Target, the Rcs stress response system protein RcsF from Motilimonas: MRKTTLLSTCILVSFVSGCSNYRFHSNVDKENFEQYFKPSQVKVYEKAELAELNYIPLTTVEGSVCKQLEHEAKPTFADARTQARLAAADAGANGIIFSSCIETQDEVCIEATLCYGQAIKVAQ

Starting nanobody, numbered sequentially along the chain: QVQLVESGGGLVQAGGSLRLSCAASGFTVSDAIIYWYRQAPGKEREWVAAIWAHRGFTEYADSVKGRFTISRDNAKNTVYLQMNSLKPEDTAVYYCYVQNGVKYWGQGTQVTVSA

Backbone model:
Amino acid sequence: MRKTTLLSTCILVSFVSGCSNYRFHSNVDKENFEQYFKPSQVKVYEKAELAELNYIPLTTVEGSVCKQLEHEAKPTFADARTQARLAAADAGANGIIFSSCIETQDEVCIEATLCYGQAIKVAQ
Amino acid sequence: QVQLVESGGGLVQAGGSLRLSCAASGFTVSDAIIYWYRQAPGKEREWVAAIWAHRGFTEYADSVKGRFTISRDNAKNTVYLQMNSLKPEDTAVYYCYVQNGVKYWGQGTQVTVSA
């Protein structure tokens, strides 16, 4: 198992530490495990159903994906929504209501997607 | 205690305009997502528009997109629905809505669009 600079190279663009193998495999990787499962803990609700839904608003969350280099994958709304669901899960939510997503750019991100959501707690 | 009070409804000819107001008390409108819903006679209540706490993003139902504009005035703690190019199909009671632990609906304001 090599960690090397796997992080920097693999995650974004680079060769750092060997993004040659994504994934860790022990119980000690609790943080990686949580990142894979946390978004699925957060159900997406549509505005049409809110009037009949019992929920408590928690906080507004933002998810974003940034493309910095030409060879990187194009950011998608789906990826940005996944990041927003992760943020909602971190806030203790079991649900999210999304706003519109937008495509944008700046001096760092040659392409980016942003999605905003309201993290909520829905009663079971 | 949260209260929402709608005003600005009335009778208008098709093609006309109205601006609805939703005056809020008991919370700050810029900290919440405020929704407009409407209910026509014999129909289910339907979502019309929303204005988000963060950055004030706005969203609209397809049936009103391009004709209605939601906005807010934080100094007056009030949300507005500007309705242009009104059609008879827009006839309904209009409600503002927020949920903060419990559901809060305004009393509604009647909009009637005559042919």

All structures and outcomes here came from computational prediction, and none was checked at the bench.

## Variant 1: H54F

The binder's H54, in CDR2, rested against Y116 on a target strand. Honestly, the H54F mutant looked like an improvement in predicted binding, and it replaced the starting design as the reference.

F54 kept Y116 and also reached the target's Y22 and T60, probably because a larger, nonpolar ring covered this patch better. Elsewhere, binder Q99 gained a hydrogen bond to the backbone of target L53, while binder E59 lost its hydrogen bonds to the target's S99 and S100 side chains and its packing against S100.

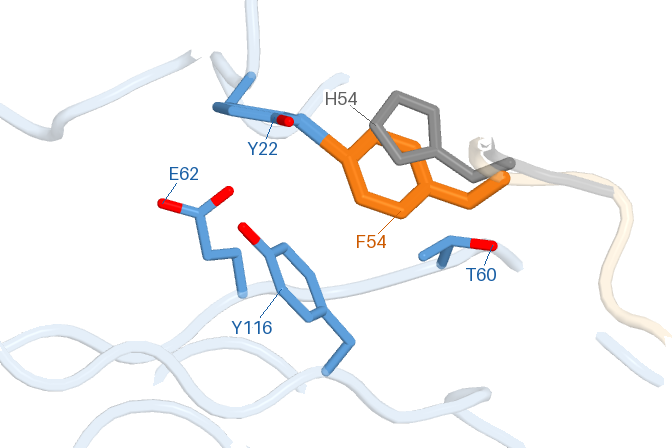
H54F near target Y22, T60, E62 and Y116, with the old binder overlaid on the new pose (old side chain gray, new one orange, target residues blue). Dashes in these pictures mark polar contacts in a single prediction; some don't hold up in repeat predictions, and the text doesn't count them.

## Variant 2: F57Y

The binder's F57, also in CDR2, leaned on the same target Y116. The F57Y variant was one to drop, with far worse predicted binding than the reference.

The complex could not be modelled with confidence, so there were no new contacts to interpret. Tyrosine adds only a hydroxyl, which may have lacked room or a hydrogen-bonding partner here.

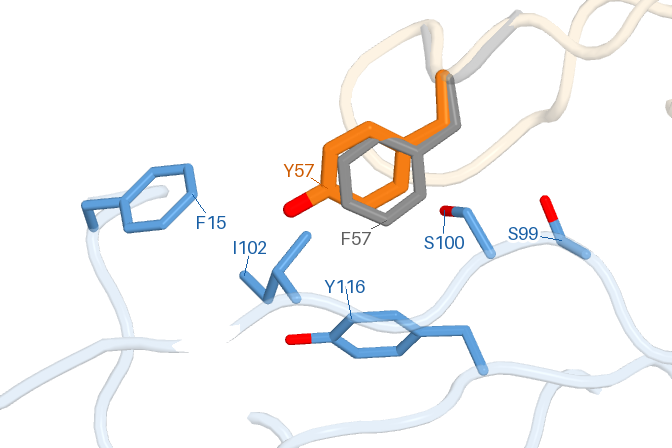
F57Y overlaid on the earlier pose, near target S99, S100, I102 and Y116.

## Variant 3: A32N

A32, in the binder's CDR1, had no consistent contact with the target. With A32N, the binder appeared to bind more tightly in the prediction, and this became the reference, carrying H54F + A32N.

N32 made no lasting contact either, but CDR3 engaged differently. Binder Y97 gained a hydrogen bond to target Y55, and binder K103 gained one to the backbone of target L50. Binder Q99 picked up packing against target P57 and gave up its bond to the L53 backbone. The benefit was presumably indirect, perhaps through the way the loops sat together.

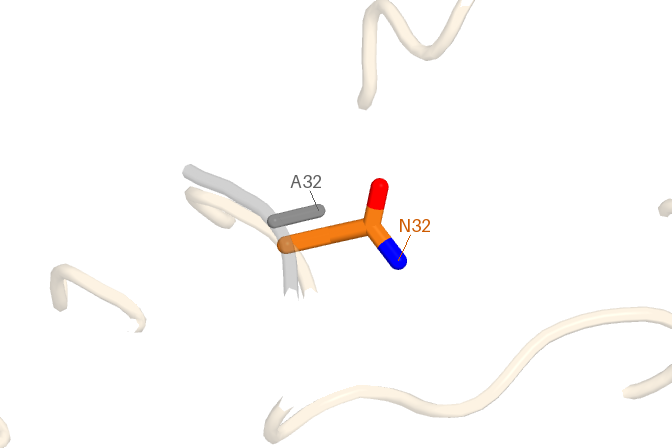
A32N, with no target residue close enough to draw.

## Variant 4: I33T

Next along CDR1, the binder's I33 packed against Q118 on a target strand. The affinity prediction for I33T was a steep decline from the reference.

No reliable pose emerged. Threonine keeps isoleucine's branched shape but is shorter and more polar, so it likely offered too little hydrocarbon surface to Q118. Even a polar residue like glutamine has methylene groups to pack against.

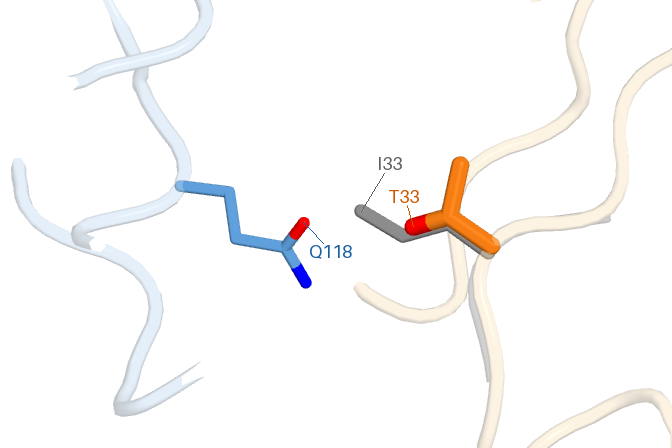
I33T beside target Q118.

## Variant 5: F54N

In the reference, the binder's F54 lay against target T60 and Y116. What F54N did, basically, was sharply reduce predicted binding.

The binder's placement became uncertain. Asparagine is small and polar, and it probably could not replace the broad face that a ring presented to Y116.

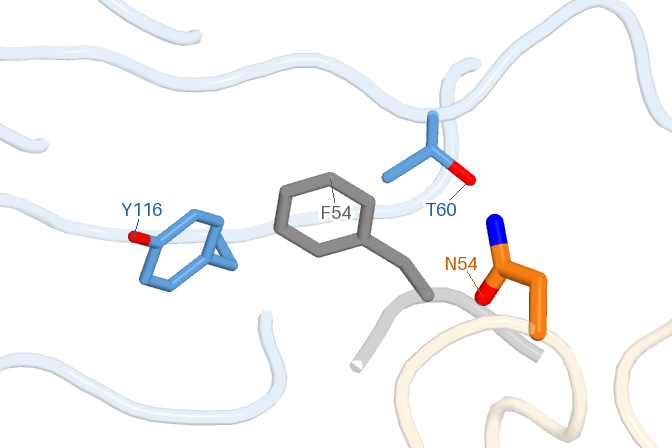
F54N beside target T60 and Y116.

## Variant 6: K103Y

The binder's K103, in CDR3, hydrogen-bonded to the backbone of target L50, A51 and L53 and packed against Y55. Honestly, the K103Y mutant looked like a big step backward for predicted binding.

It gave no trustworthy model of the complex. That stretch of target runs out of a helix into a loop, where backbone carbonyls are often free to accept hydrogen bonds. Lysine's flexible, positively charged tip can serve several at once, which a rigid tyrosine with one hydroxyl probably could not.

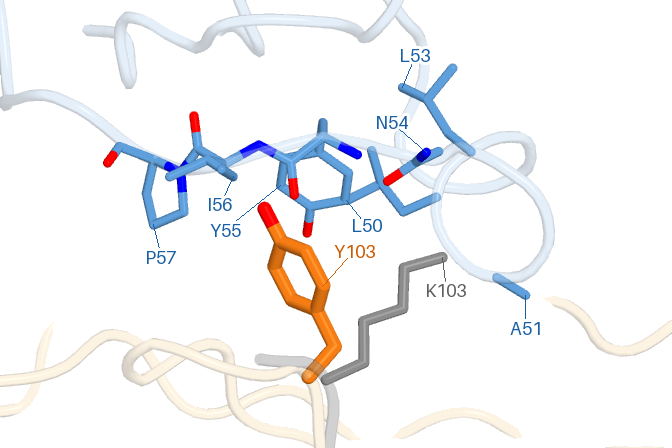
K103Y overlaid on the earlier pose, near target L50, A51, L53 and Y55.

## Variant 7: F57Y

This change came up again, now with A32N in place and binder F57 still against target Y116. The F57Y variant was again a discard, predicted to bind far worse than the reference.

The pose was once more unreliable. The same result on two backgrounds suggested that the hydroxyl itself was poorly tolerated, though the contacts did not show why.

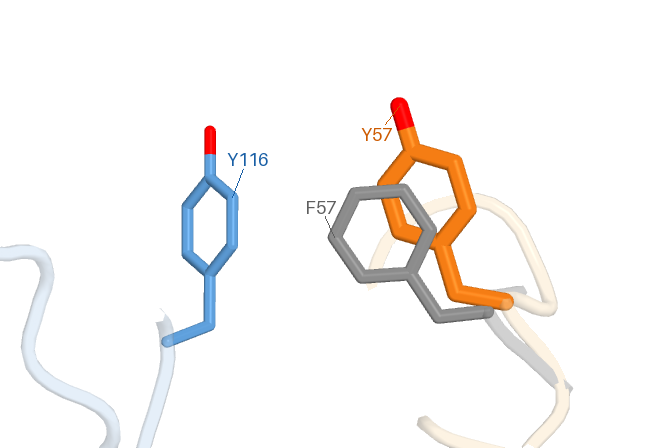
F57Y overlaid on the earlier pose, beside target Y116.

## Variant 8: R55V

The binder's R55, in CDR2, only grazed target Y116 in this reference. With R55V, the binder was predicted to bind less tightly, so arginine stayed.

V55 made no persistent contact with the target. Arginine had hydrogen-bonded to Y116 in the starting design, so its reach may have been useful even when the contact looked marginal. The penalty was milder than for the changes that left the pose in doubt, consistent with a supporting role.

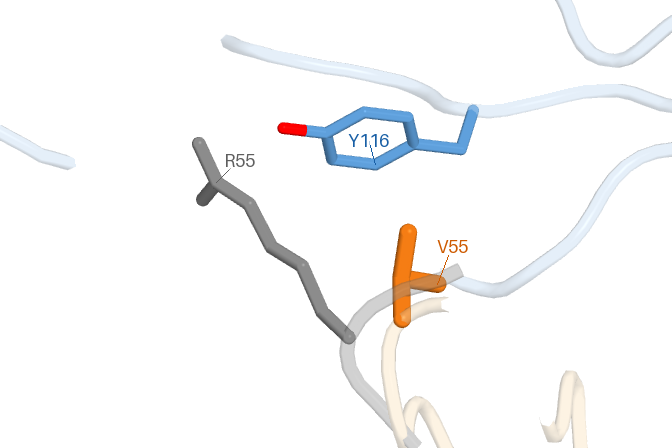
R55V near target Y116.

## Variant 9: Q99E

The binder's Q99, in CDR3, hydrogen-bonded to the backbone of target Y55 and packed against Y55 and P57. For Q99E, the affinity forecast was a large drop from the reference.

No dependable binding mode was found. Glutamate has nearly the same shape as glutamine, but it carries a negative charge and lacks the amide's hydrogen-bond donor. Either difference could have been costly so close to the target's backbone.

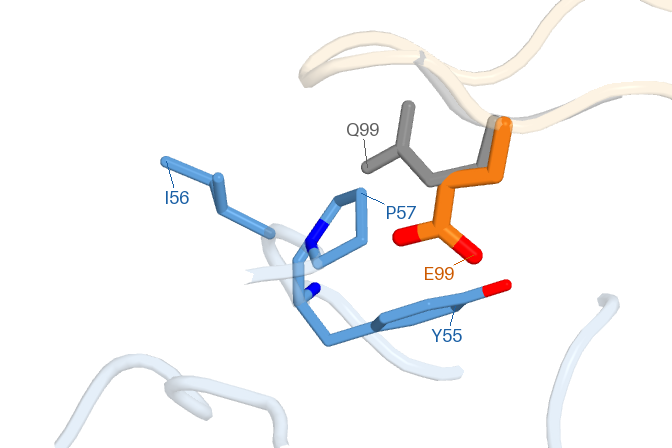
Q99E overlaid on the earlier pose, near target Y55, I56 and P57.

## Variant 10: F54R

The binder's F54 still covered target T60 and Y116. What F54R did, in short, was cut predicted binding heavily.

The interface could not be placed with any certainty. Arginine is large, so size alone was evidently not enough. With phenylalanine ahead of histidine, and both asparagine and arginine far behind phenylalanine, the site seemed to prefer a ring, especially a nonpolar one.

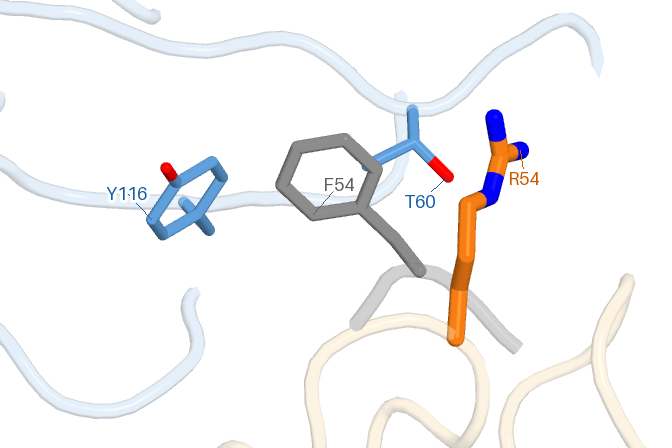
F54R beside target T60 and Y116.

## Variant 11: E59Y

The binder's E59, in CDR2, formed a salt bridge with target K47, packed against S99 and hydrogen-bonded to the S100 backbone. Frankly, the E59Y mutant looked like a major setback in the prediction.

It produced no convincing pose. Tyrosine removed the negative charge that paired with K47 and put a bulky ring in its place, and either could have disrupted this polar spot.

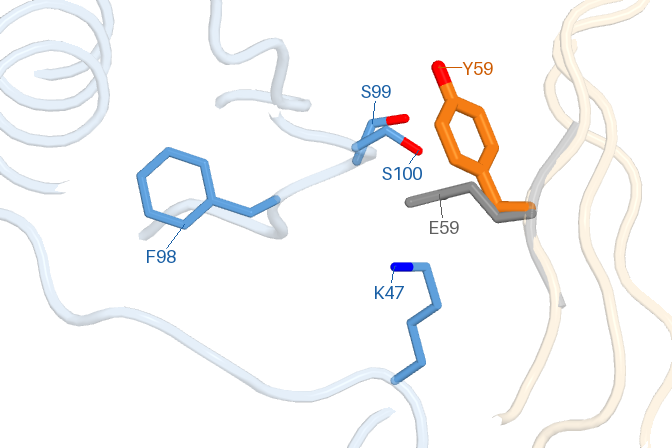
E59Y overlaid on the earlier pose, near target K47, F98, S99 and S100.

## Variant 12: Q99K

The binder's Q99 still sat against target Y55 and P57, bonded to the Y55 backbone. The Q99K variant was one to set aside, with much weaker predicted binding.

Its position on the target was unresolved. Lysine can donate hydrogen bonds, but it is longer and charged. Since both charge signs had now fared badly, a neutral side chain seemed to suit this site.

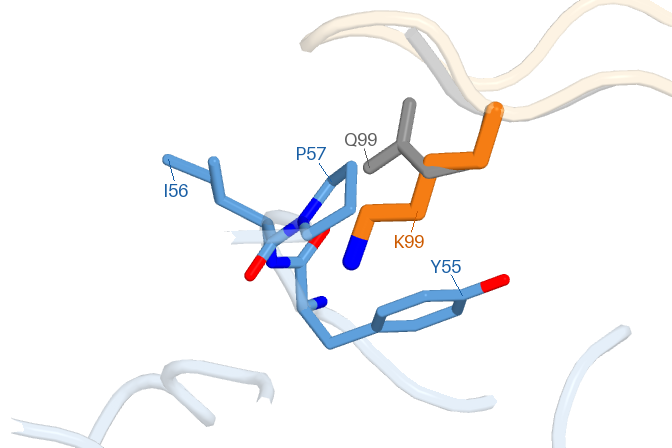
Q99K overlaid on the earlier pose, near target Y55, I56 and P57.

## Variant 13: Q99N

This change shortened the same binder glutamine, the partner of target Y55 and P57, by one methylene. With Q99N, the binder was predicted to bind far more tightly, and H54F + A32N + Q99N became the reference.

N99 made the same backbone hydrogen bond to Y55 and packed against the same two residues, so the contacts alone did not explain the gain. Possibly the shorter neutral amide fitted with less strain, or had less flexibility to lose on binding.

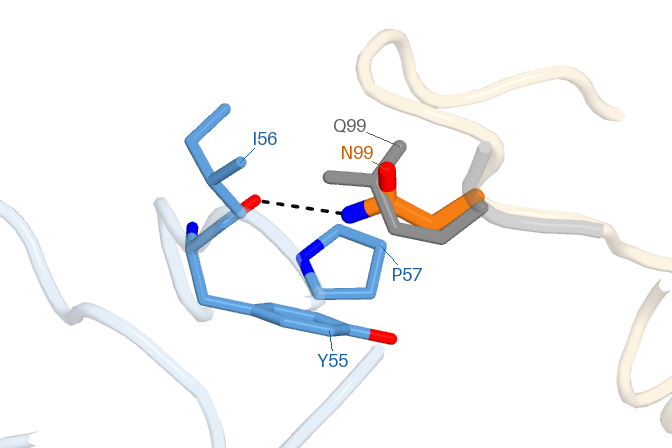
Q99N beside target Y55, I56 and P57.

## Variant 14: W52S

The binder's W52, in CDR2, spanned two target strands, touching F98, S99, G117 and Q118. The expected affinity of W52S fell far below that of the reference.

No credible complex was obtained. Glycine has no side chain, so the surface around G117 can let a broad ring lie close to the backbone. Serine likely left most of that area uncovered.

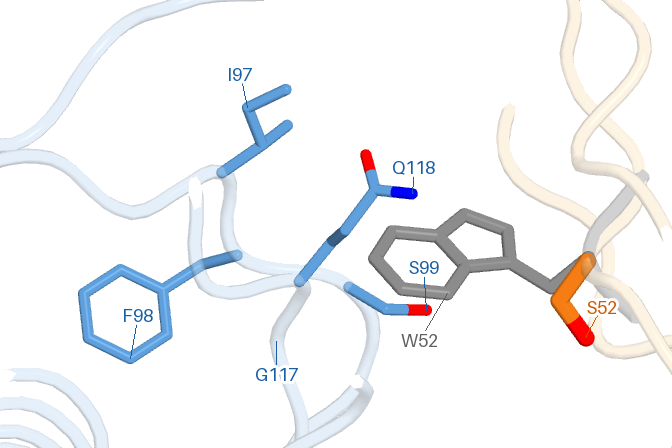
W52S overlaid on the earlier pose, near target F98, S99, G117 and Q118.

## Variant 15: K103E

The binder's K103 still bonded to the backbone of target L50, A51 and L53 and lay against Y55. What K103E did, basically, was weaken predicted binding drastically.

The modelled pose was too uncertain to read. A carboxylate cannot normally donate hydrogen bonds to backbone carbonyls and would tend to repel them, which fitted the idea that this site needed a positive donor.

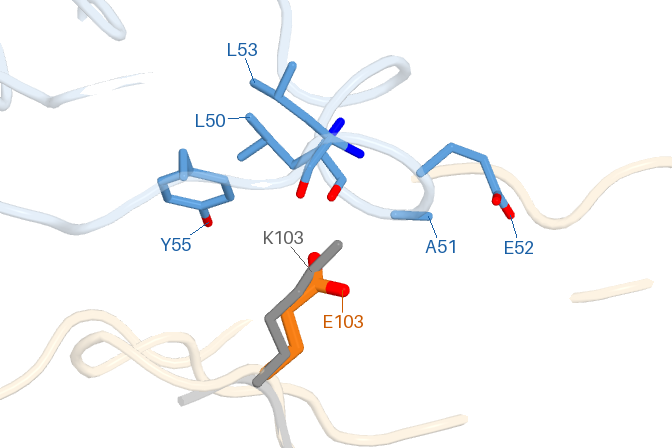
K103E overlaid on the earlier pose, near target L50, A51, E52, L53 and Y55.

## Variant 16: E59V

In this reference, the binder's E59 paired with target K47 and packed against S99. Honestly, the E59V mutant looked like a long step backward in predicted binding.

Again there was no firm pose. A small side chain had now done badly here, as a large one had, which pointed to the lost salt bridge as the likely shared cause.

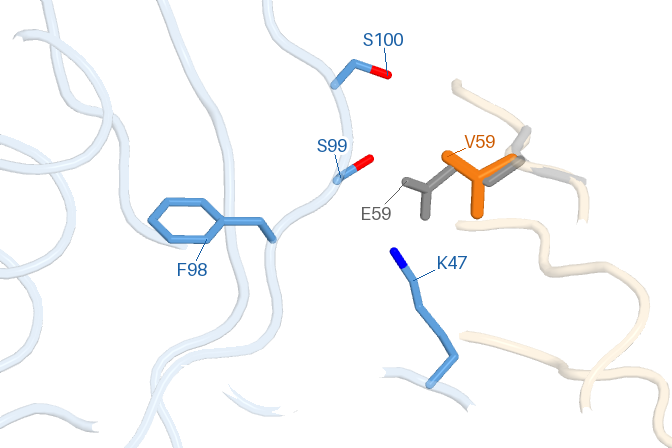
E59V overlaid on the earlier pose, near target K47, F98, S99 and S100.

## Variant 17: K103Y

This change returned with Q99N in place, and with binder K103 still touching target Y55 and bonded to the L50, A51 and L53 backbone. The K103Y variant was another discard, predicted to bind far worse than the reference.

The binding mode was again uncertain. The nearby N99 apparently could not make up for the loss of lysine's hydrogen bonds.

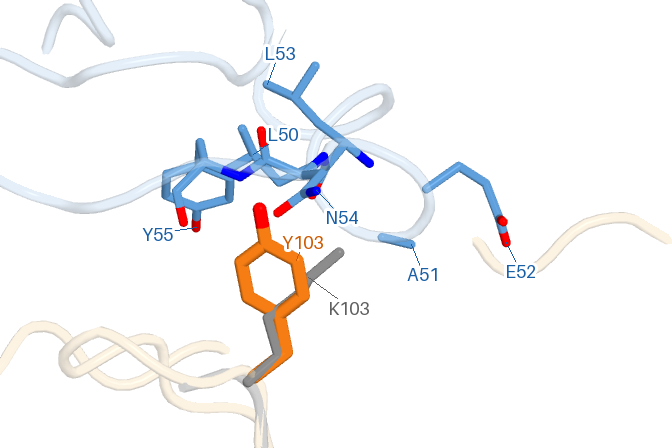
K103Y overlaid on the earlier pose, near target L50, A51, L53 and Y55.

## The resulting design and what the predictions favored

The best design overall was H54F + A32N + Q99N, with a confidently modelled interface and far better predicted binding than the start: QVQLVESGGGLVQAGGSLRLSCAASGFTVSDNIIYWYRQAPGKEREWVAAIWAFRGFTEYADSVKGRFTISRDNAKNTVYLQMNSLKPEDTAVYYCYVNNGVKYWGQGTQVTVSA

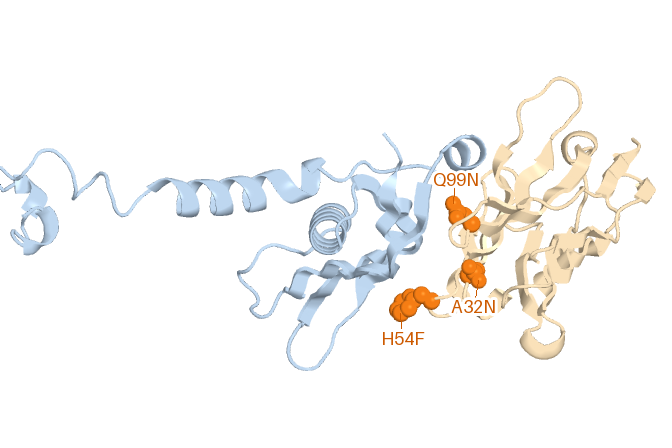
The whole final complex, with the target pale blue, the binder pale orange and side chains that differ from the start as orange spheres.

Against the target's strands, the predictions favored large, mostly nonpolar binder side chains: W52 over F98, S99, G117 and Q118, F54 and F57 against Y116, and I33 against Q118. Binder R55 added a supporting hydrogen bond to Y116.

Along the target's helix and the stretch after it, they favored specific polar partners: an acid at binder 59 for K47, lysine at 103 for the L50, A51 and L53 backbone, and a short neutral amide at 99 for Y55 and P57. Asparagine at binder 32 seemed to help indirectly. The binder's Y35, Y37, W47, Y97 and W105 also contacted this region but were never varied, so their preferences remained unknown.

The changes to avoid, going by these predictions, were smaller polar residues at binder 33, 52 or 54, arginine at 54, valine at 55, a hydroxyl on the ring at 57, either charge at 99, and loss of the native charge at 59 or 103.